# Side-chain swaps in a minibinder against ribosomal protein uS8

Target, small ribosomal subunit protein uS8 from Phocaeicola vulgatus: MTDPIADYLTRLRNAISAKHRVVEVPASNLKKEITKILFDKGYILNYKFVEDGPQGTIKVALKYDSVNKVNAIKKLIRVSTPGLRKYTGYKDMPRVINGLGIAIISTSKGVMTNKEAAELKIGGEVLCYVY

Starting binder, 74 residues: DPFEEEMEEAKQRMMAIIEEQGVEDEDALVAQIRALVDEFLEENPGADKDAFLKYLFAHGNDDLSDVIFAYLAQ

Computed backbone of the complex, before any changes:
């Protein structure tokens, strides 16, 4: 069963393990929205959406601490998958590492963090955890 | 940021080089950008490389951002 989001997260994990500075993946609307959240929450240094073909490409500049060379991303956990979808209501929003991490939620109003979804009082599909 | 004026000056130099040379020879631009990043860090002890790169991304133009991505990809 194909899971492009799991593939994206795996490519990020592999690049982090290899200490790469840039990751390139095929674009999709959902991947773009996840990428924007990663940037807004300080997990990546920057990103660019490149229109270089039918789908385009996402370039991600990874963020490493200059002293210890530790990436800003500690874990990327795929939650909802095509084989087993995971949903949450706004009252049951997960707390990721006691609020130090985030859950990325696909909602009727777009892709957002668990905090944003709770503030809007909407639920959705839990795509991944990041911390 | 205590290095904001220095970062702005370096950014303007980088953008001027790109404007003057155009974007045809990316390898040459990357080499020049690498030299300017190294110069900035040498001239400004205590400055953080990633903070500088973040400044360039936030305050530079699209051409500079493209060259920074190419610089980082090496």
């Amino acid at each position: 069963m194909t899971d492009p989001i799991a593939d994206y997260l795996t490519r990020l994990r592999n690049a982090i393990s290899a200490k790469h500075r840039v990751v390139e993946v095929p674009a999709s609307n959902l991947k773009k929205e996840i990428t924007k959240i990663l940037f807004d929450k300080g997990y990546i240094l920057n990103y660019k959406f490149v229109e270089d073909g039918p789908q385009g490409t996402i370039k991600v500049a990874l963020k490493y601490d200059s002293v210890n060379k530790v990436n800003a991303i500690k874990k990327l956990i795929r939650v909802s998958t095509p084989g087993l979808r995971k949903y949450t209501g706004y009252k049951d929003m997960p707390r990721v590492i006691n609020g130090l991490g985030i859950a990325i939620i696909s909602t009727s109003k777009g892709v957002m963090t668990n905090k944003e979804a709770a503030e809007l009082k909407i639920g959705g599909e839990v795509l991944c955890y990041v911390y | 940021d205590p290095f904001e004026e220095e970062m702005e000056e370096a950014k303007q130099r980088m953008m001027a080089i790109i404007e003057e040379q155009g974007v045809e020879d990316e390898d040459a631009l990357v080499a020049q950008i690498r030299a300017l990043v190294d110069e900035f860090l040498e001239e400004n002890p205590g400055a953080d490389k990633d903070a500088f790169l973040k400044y360039l991304f936030a305050h530079g133009n699209d051409d500079l951002s493209d060259v920074i991505f190419a610089y980082l990809a090496q």

The site comprises target strand residues Val22, Leu45 to Lys48 and Lys59 to Ala61, with loop residues Arg21 and Lys63 to Ser66. Binder helix 3 covers target Leu45, while helix 4 lies against target Val22 and Lys48.

All structures and binding changes described here are computational predictions, not observations. Each trial modifies the incumbent, the best design so far, and is compared with it.

## 1. D50N

For the D50N variant, the predicted affinity improves. Asp50, in binder helix 3, forms a salt bridge with target Arg21, whereas Asn50 hydrogen-bonds to the backbone of target Tyr64. The amide can donate a hydrogen bond, which may suit this loop better than a carboxylate does. The swap is kept.

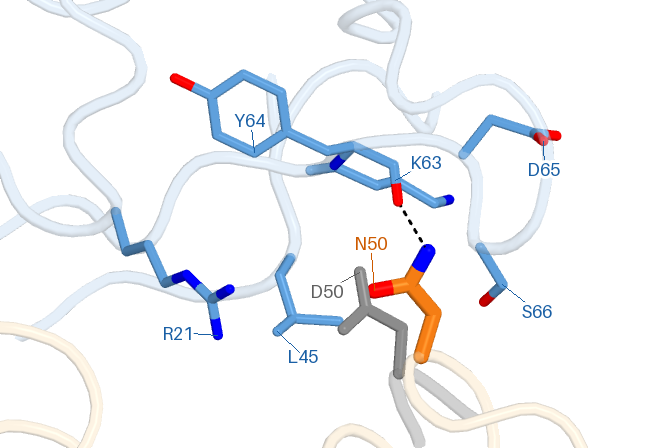
D50N near target Arg21, Leu45 and Tyr64, with the old side chain gray, the new one orange and target residues blue. Dashes in these pictures mark polar contacts in a single prediction; the text counts only contacts that most of the models share.

## 2. D66L and F69V

Together, D66L and F69V severely impair modelled binding. In the incumbent's helix 4, Asp66 pairs with target Lys48, and Phe69 rests against target Val22, Asn46, Tyr47, Lys48, Lys59 and Ala61. The variant cannot be placed reliably on the target. This trial does not separate the two swaps, and both are dropped.

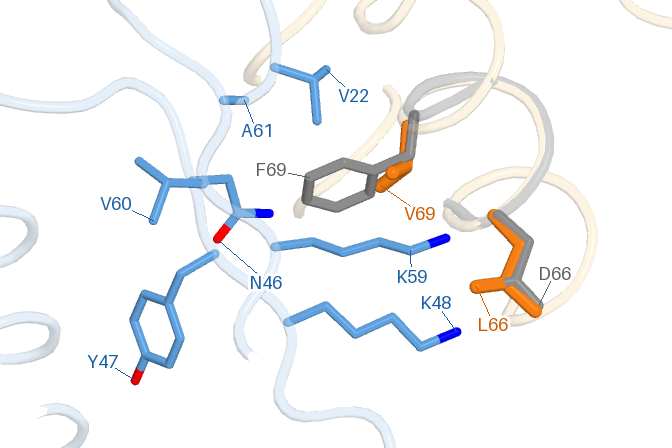
D66L and F69V laid onto the earlier pose, near target Val22, Tyr47, Lys48 and Lys59.

## 3. F69V

F69V alone is a large loss for predicted binding. Again no dependable pose emerges, even with binder Asp66 intact. Valine is probably too short to cover the strand surface that the aromatic ring spans, so Phe69 stays.

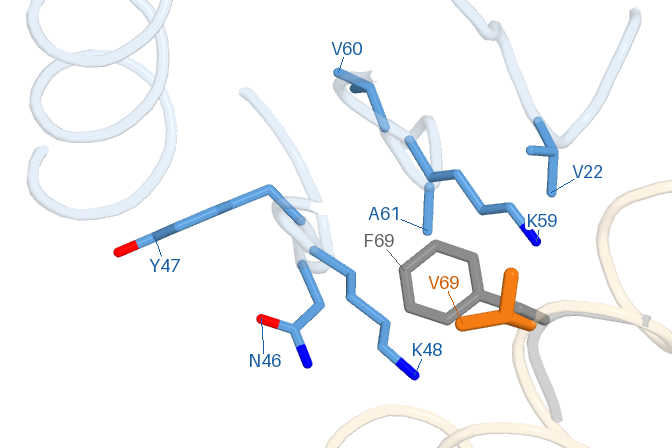
F69V laid onto the earlier pose, near target Val22, Tyr47, Lys48 and Ala61.

## 4. F57G

The F57G variant is predicted to engage the target about as strongly as the incumbent does. Phe57, in binder helix 3, lies against target Leu45 and Asn46, while glycine only grazes Asn46. Binder Asn50, Leu53 and Lys54 gain contacts with target Leu45, Asn46 and Phe39, respectively, but binder Leu72 and Ala73 lose theirs with target Arg21 and Val22. These changes may cancel out. The swap is not kept.

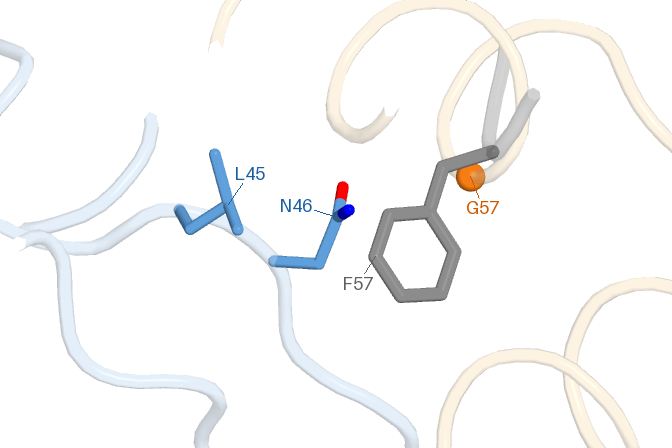
F57G beside target Leu45 and Asn46.

## 5. D66M

For the D66M variant, the computed affinity declines sharply. Methionine cannot replace the salt bridge to target Lys48, and the bound arrangement becomes uncertain. Because binder Phe69 is still present, the charge pair appears important in its own right. Asp66 stays.

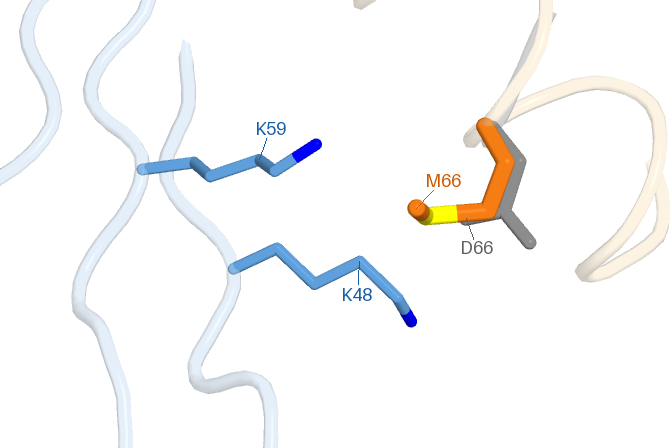
D66M beside target Lys48 and Lys59.

## 6. E26M

E26M leaves predicted binding essentially unmoved. Neither glutamate nor methionine at this position in binder helix 2 makes lasting contact with the target, which may be why losing the charge matters little. The incumbent stands.

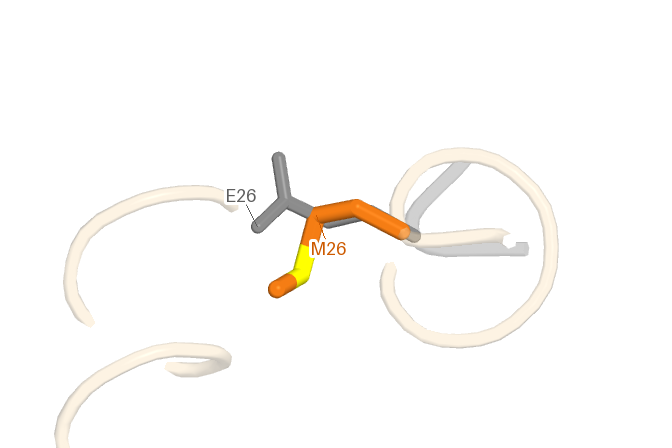
E26M, with no target residue close enough to draw.

## 7. F57N

F57N is a loss for modelled binding. Binder Asn57 retains contact with target Asn46 and adds a hydrogen bond to it, but gives up target Leu45. Binder Asn50 and Lys54 gain packing on target Leu45 and Phe39. Since glycine is tolerated here, the cost may come from placing a polar group near a hydrophobic surface more than from removing the ring. Phe57 stays.

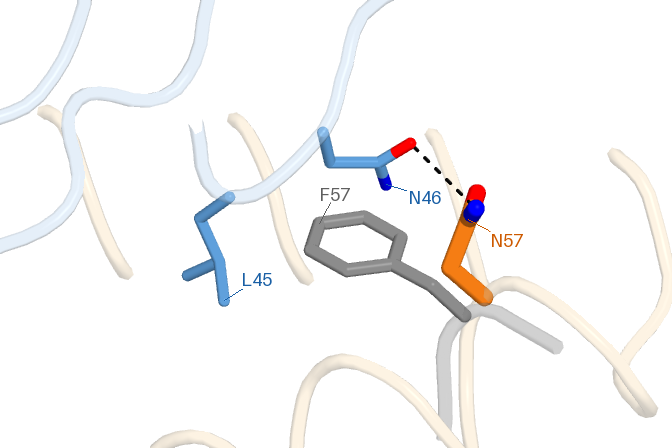
F57N beside target Leu45 and Asn46.

## 8. L56M and N61S

With L56M and N61S, the binder is expected to engage the target more strongly than the incumbent does. Binder positions 56, in helix 3, and 61, in a loop, have no persistent target contact before or after. Contacts therefore do not explain the gain, and neither swap can be credited alone. Both are carried forward.

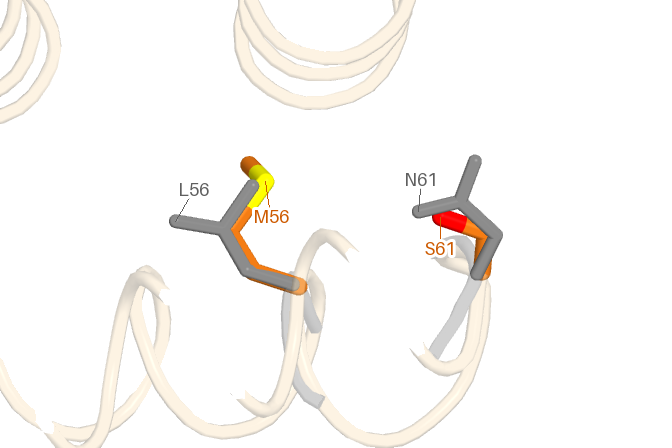
L56M and N61S, with no target residue close enough to draw.

## 9. E9D

For the E9D variant, the predicted affinity holds roughly steady. The swap shortens a side chain in binder helix 1 and preserves its charge, and neither residue consistently touches the target. It is not adopted.

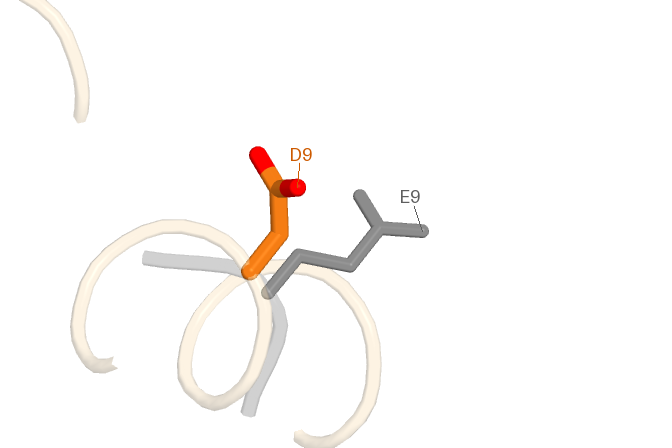
E9D, with no target residue close enough to draw.

## 10. F57T

F57T greatly impairs computed binding. Like asparagine, binder Thr57 touches and hydrogen-bonds to target Asn46 but loses target Leu45, and binder Asn50 and Lys54 gain the same packing as in trial 7. This again suggests that the hydrogen bond does not repay the partial burial of a polar group, although the contacts do not explain the larger loss. The incumbent stands.

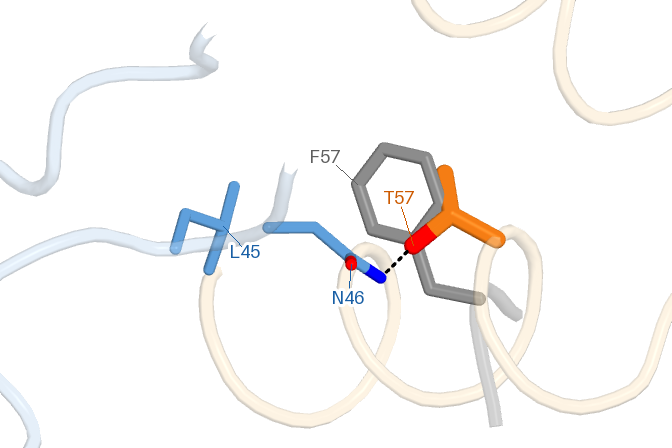
F57T beside target Leu45 and Asn46.

## 11. K54Q

K54Q is a gain for predicted binding. In the incumbent's helix 3, Lys54 only brushes target Leu45. Gln54 settles against that leucine, and binder Asn50 now does too. Removing a positive charge may also help, since Lys54 lies near target Lys63 in the starting design. The variant becomes the incumbent.

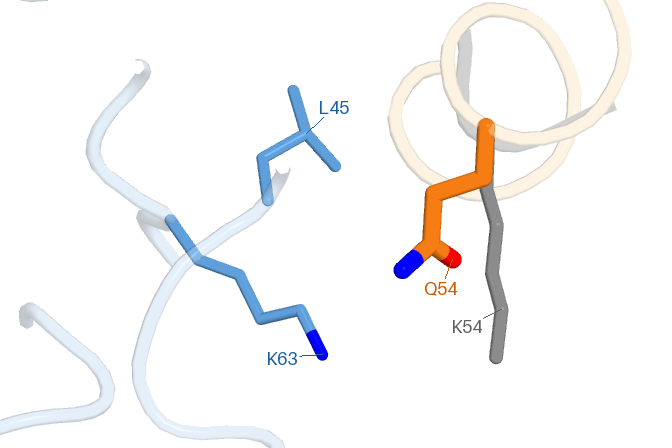
K54Q beside target Leu45 and Lys63.

## 12. A73V

The A73V variant is modelled to engage the target less strongly than the incumbent does. At this position in binder helix 4, both residues touch target Val22, so the contacts give no clear reason. The branched valine may crowd the site or suit the helix less well. Ala73 stays.

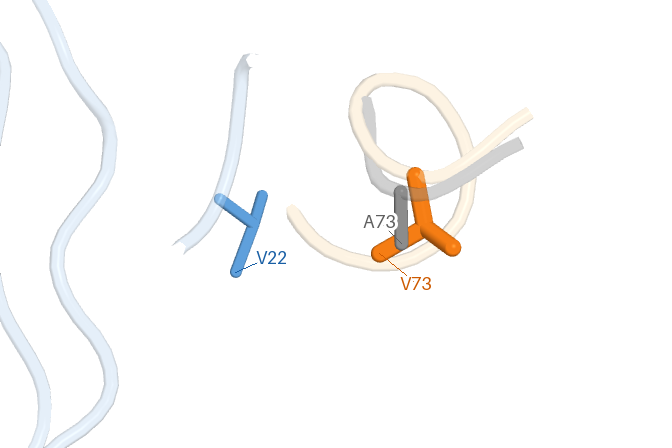
A73V beside target Val22.

## 13. N50Q and Q54F

For the variant with N50Q and Q54F, the predicted affinity declines steeply. Binder Gln50 loses the backbone hydrogen bond to target Tyr64 and only skims target Leu45, Leu62, Lys63, Tyr64 and Ser66. Binder Phe54 keeps contact with target Leu45 and adds Phe39. The longer amide may fit the loop poorly, but either swap could be responsible. Neither is kept.

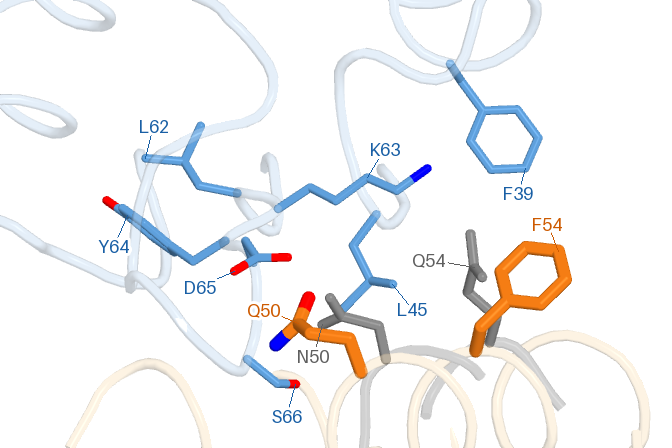
N50Q and Q54F near target Phe39, Leu45 and Leu62 to Ser66.

## 14. L53E

L53E strongly impairs modelled binding. Leu53, in binder helix 3, sits against target Leu45, whereas Glu53 forms a salt bridge with target Arg21. Binder Gln54, Ser65 and Phe69 gain contacts, but binder Asp48, Asn50 and Phe57 lose theirs with target Ser66, Leu45 and Asn46, respectively. The new charge pair apparently cannot make up for the disturbed hydrophobic packing. Leu53 stays.

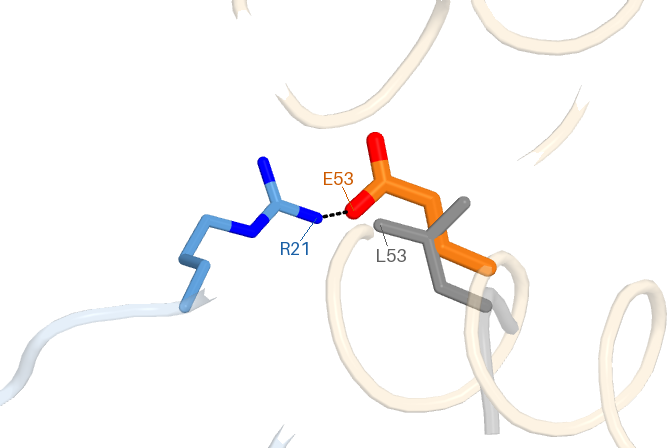
L53E near target Arg21, with the old binder laid onto the new pose.

## 15. N50H and L72Q

N50H with L72Q is a large loss for computed binding. The binder adopts a different pose. Its residue 50 leaves target Leu45 and Tyr64 for Phe39, and its residue 72, in helix 4, leaves target Arg21 for Leu45 and Asn46. Both new side chains form hydrogen bonds, which seem not to compensate for the original arrangement. Their effects cannot be separated, and both swaps are dropped.

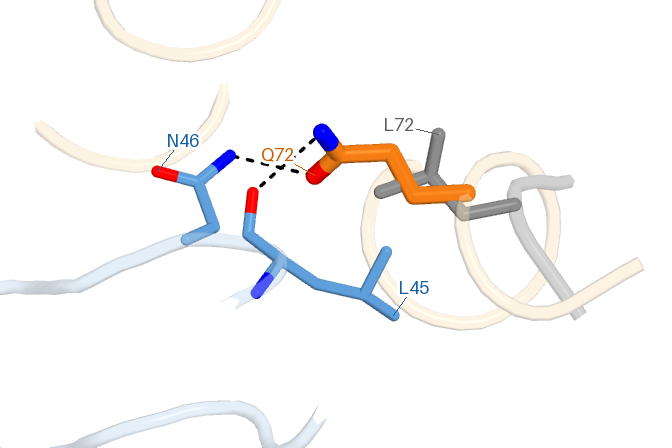
L72Q near target Leu45 and Asn46, with the old binder laid onto the new pose.

## 16. K49E

The K49E variant is predicted to engage the target more strongly than the incumbent does. Lys49, in binder helix 3, holds a positive charge near target Arg21, and Glu49 forms a salt bridge with that arginine. Turning repulsion into attraction is the likely source of the gain. The swap is kept.

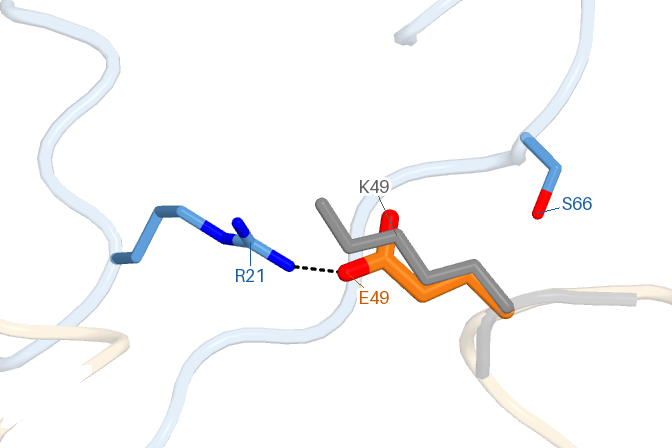
K49E beside target Arg21 and Ser66.

## The final design

The best design carries K49E, D50N, K54Q, L56M and N61S. Its predicted binding is far better than that of the starting design, and its interface is modelled with confidence.

Final binder: DPFEEEMEEAKQRMMAIIEEQGVEDEDALVAQIRALVDEFLEENPGADENAFLQYMFAHGSDDLSDVIFAYLAQ

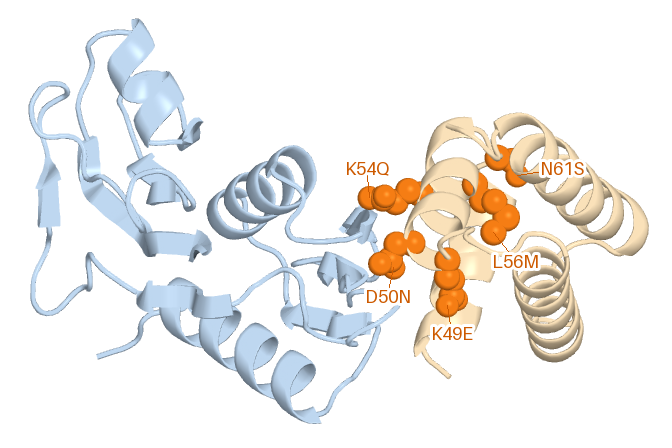
The final complex, with the target pale blue, the binder pale orange and the side chains that differ from the start as orange spheres.

## What this target wants from a binder

On binder helix 4, the predictions favor a large aromatic residue at 69 over the target strands and an acidic residue at 66 opposite target Lys48. Binder Leu72 and Ala73 complete this side at target Arg21 and Val22, with alanine preferred to valine at 73.

On helix 3, they favor an acid at 49 facing target Arg21, asparagine at 50 for the backbone of target Tyr64, and hydrophobic Leu53 and neutral Gln54 against target Leu45. Binder Phe57 shares that patch, although glycine is tolerated, and binder Asp48, in the preceding loop, hydrogen-bonds to target Ser66. Binder Met56 and Ser61 are favored as a pair, for reasons the contacts do not reveal.

The predictions argue against shrinking binder residue 69, making 66 hydrophobic, or placing small polar side chains at 57 or an acid at 53. A new salt bridge is not sufficient in itself: pairing with target Arg21 is favored from position 49, where it replaces a repulsion, but not from 53, where it replaces hydrophobic packing.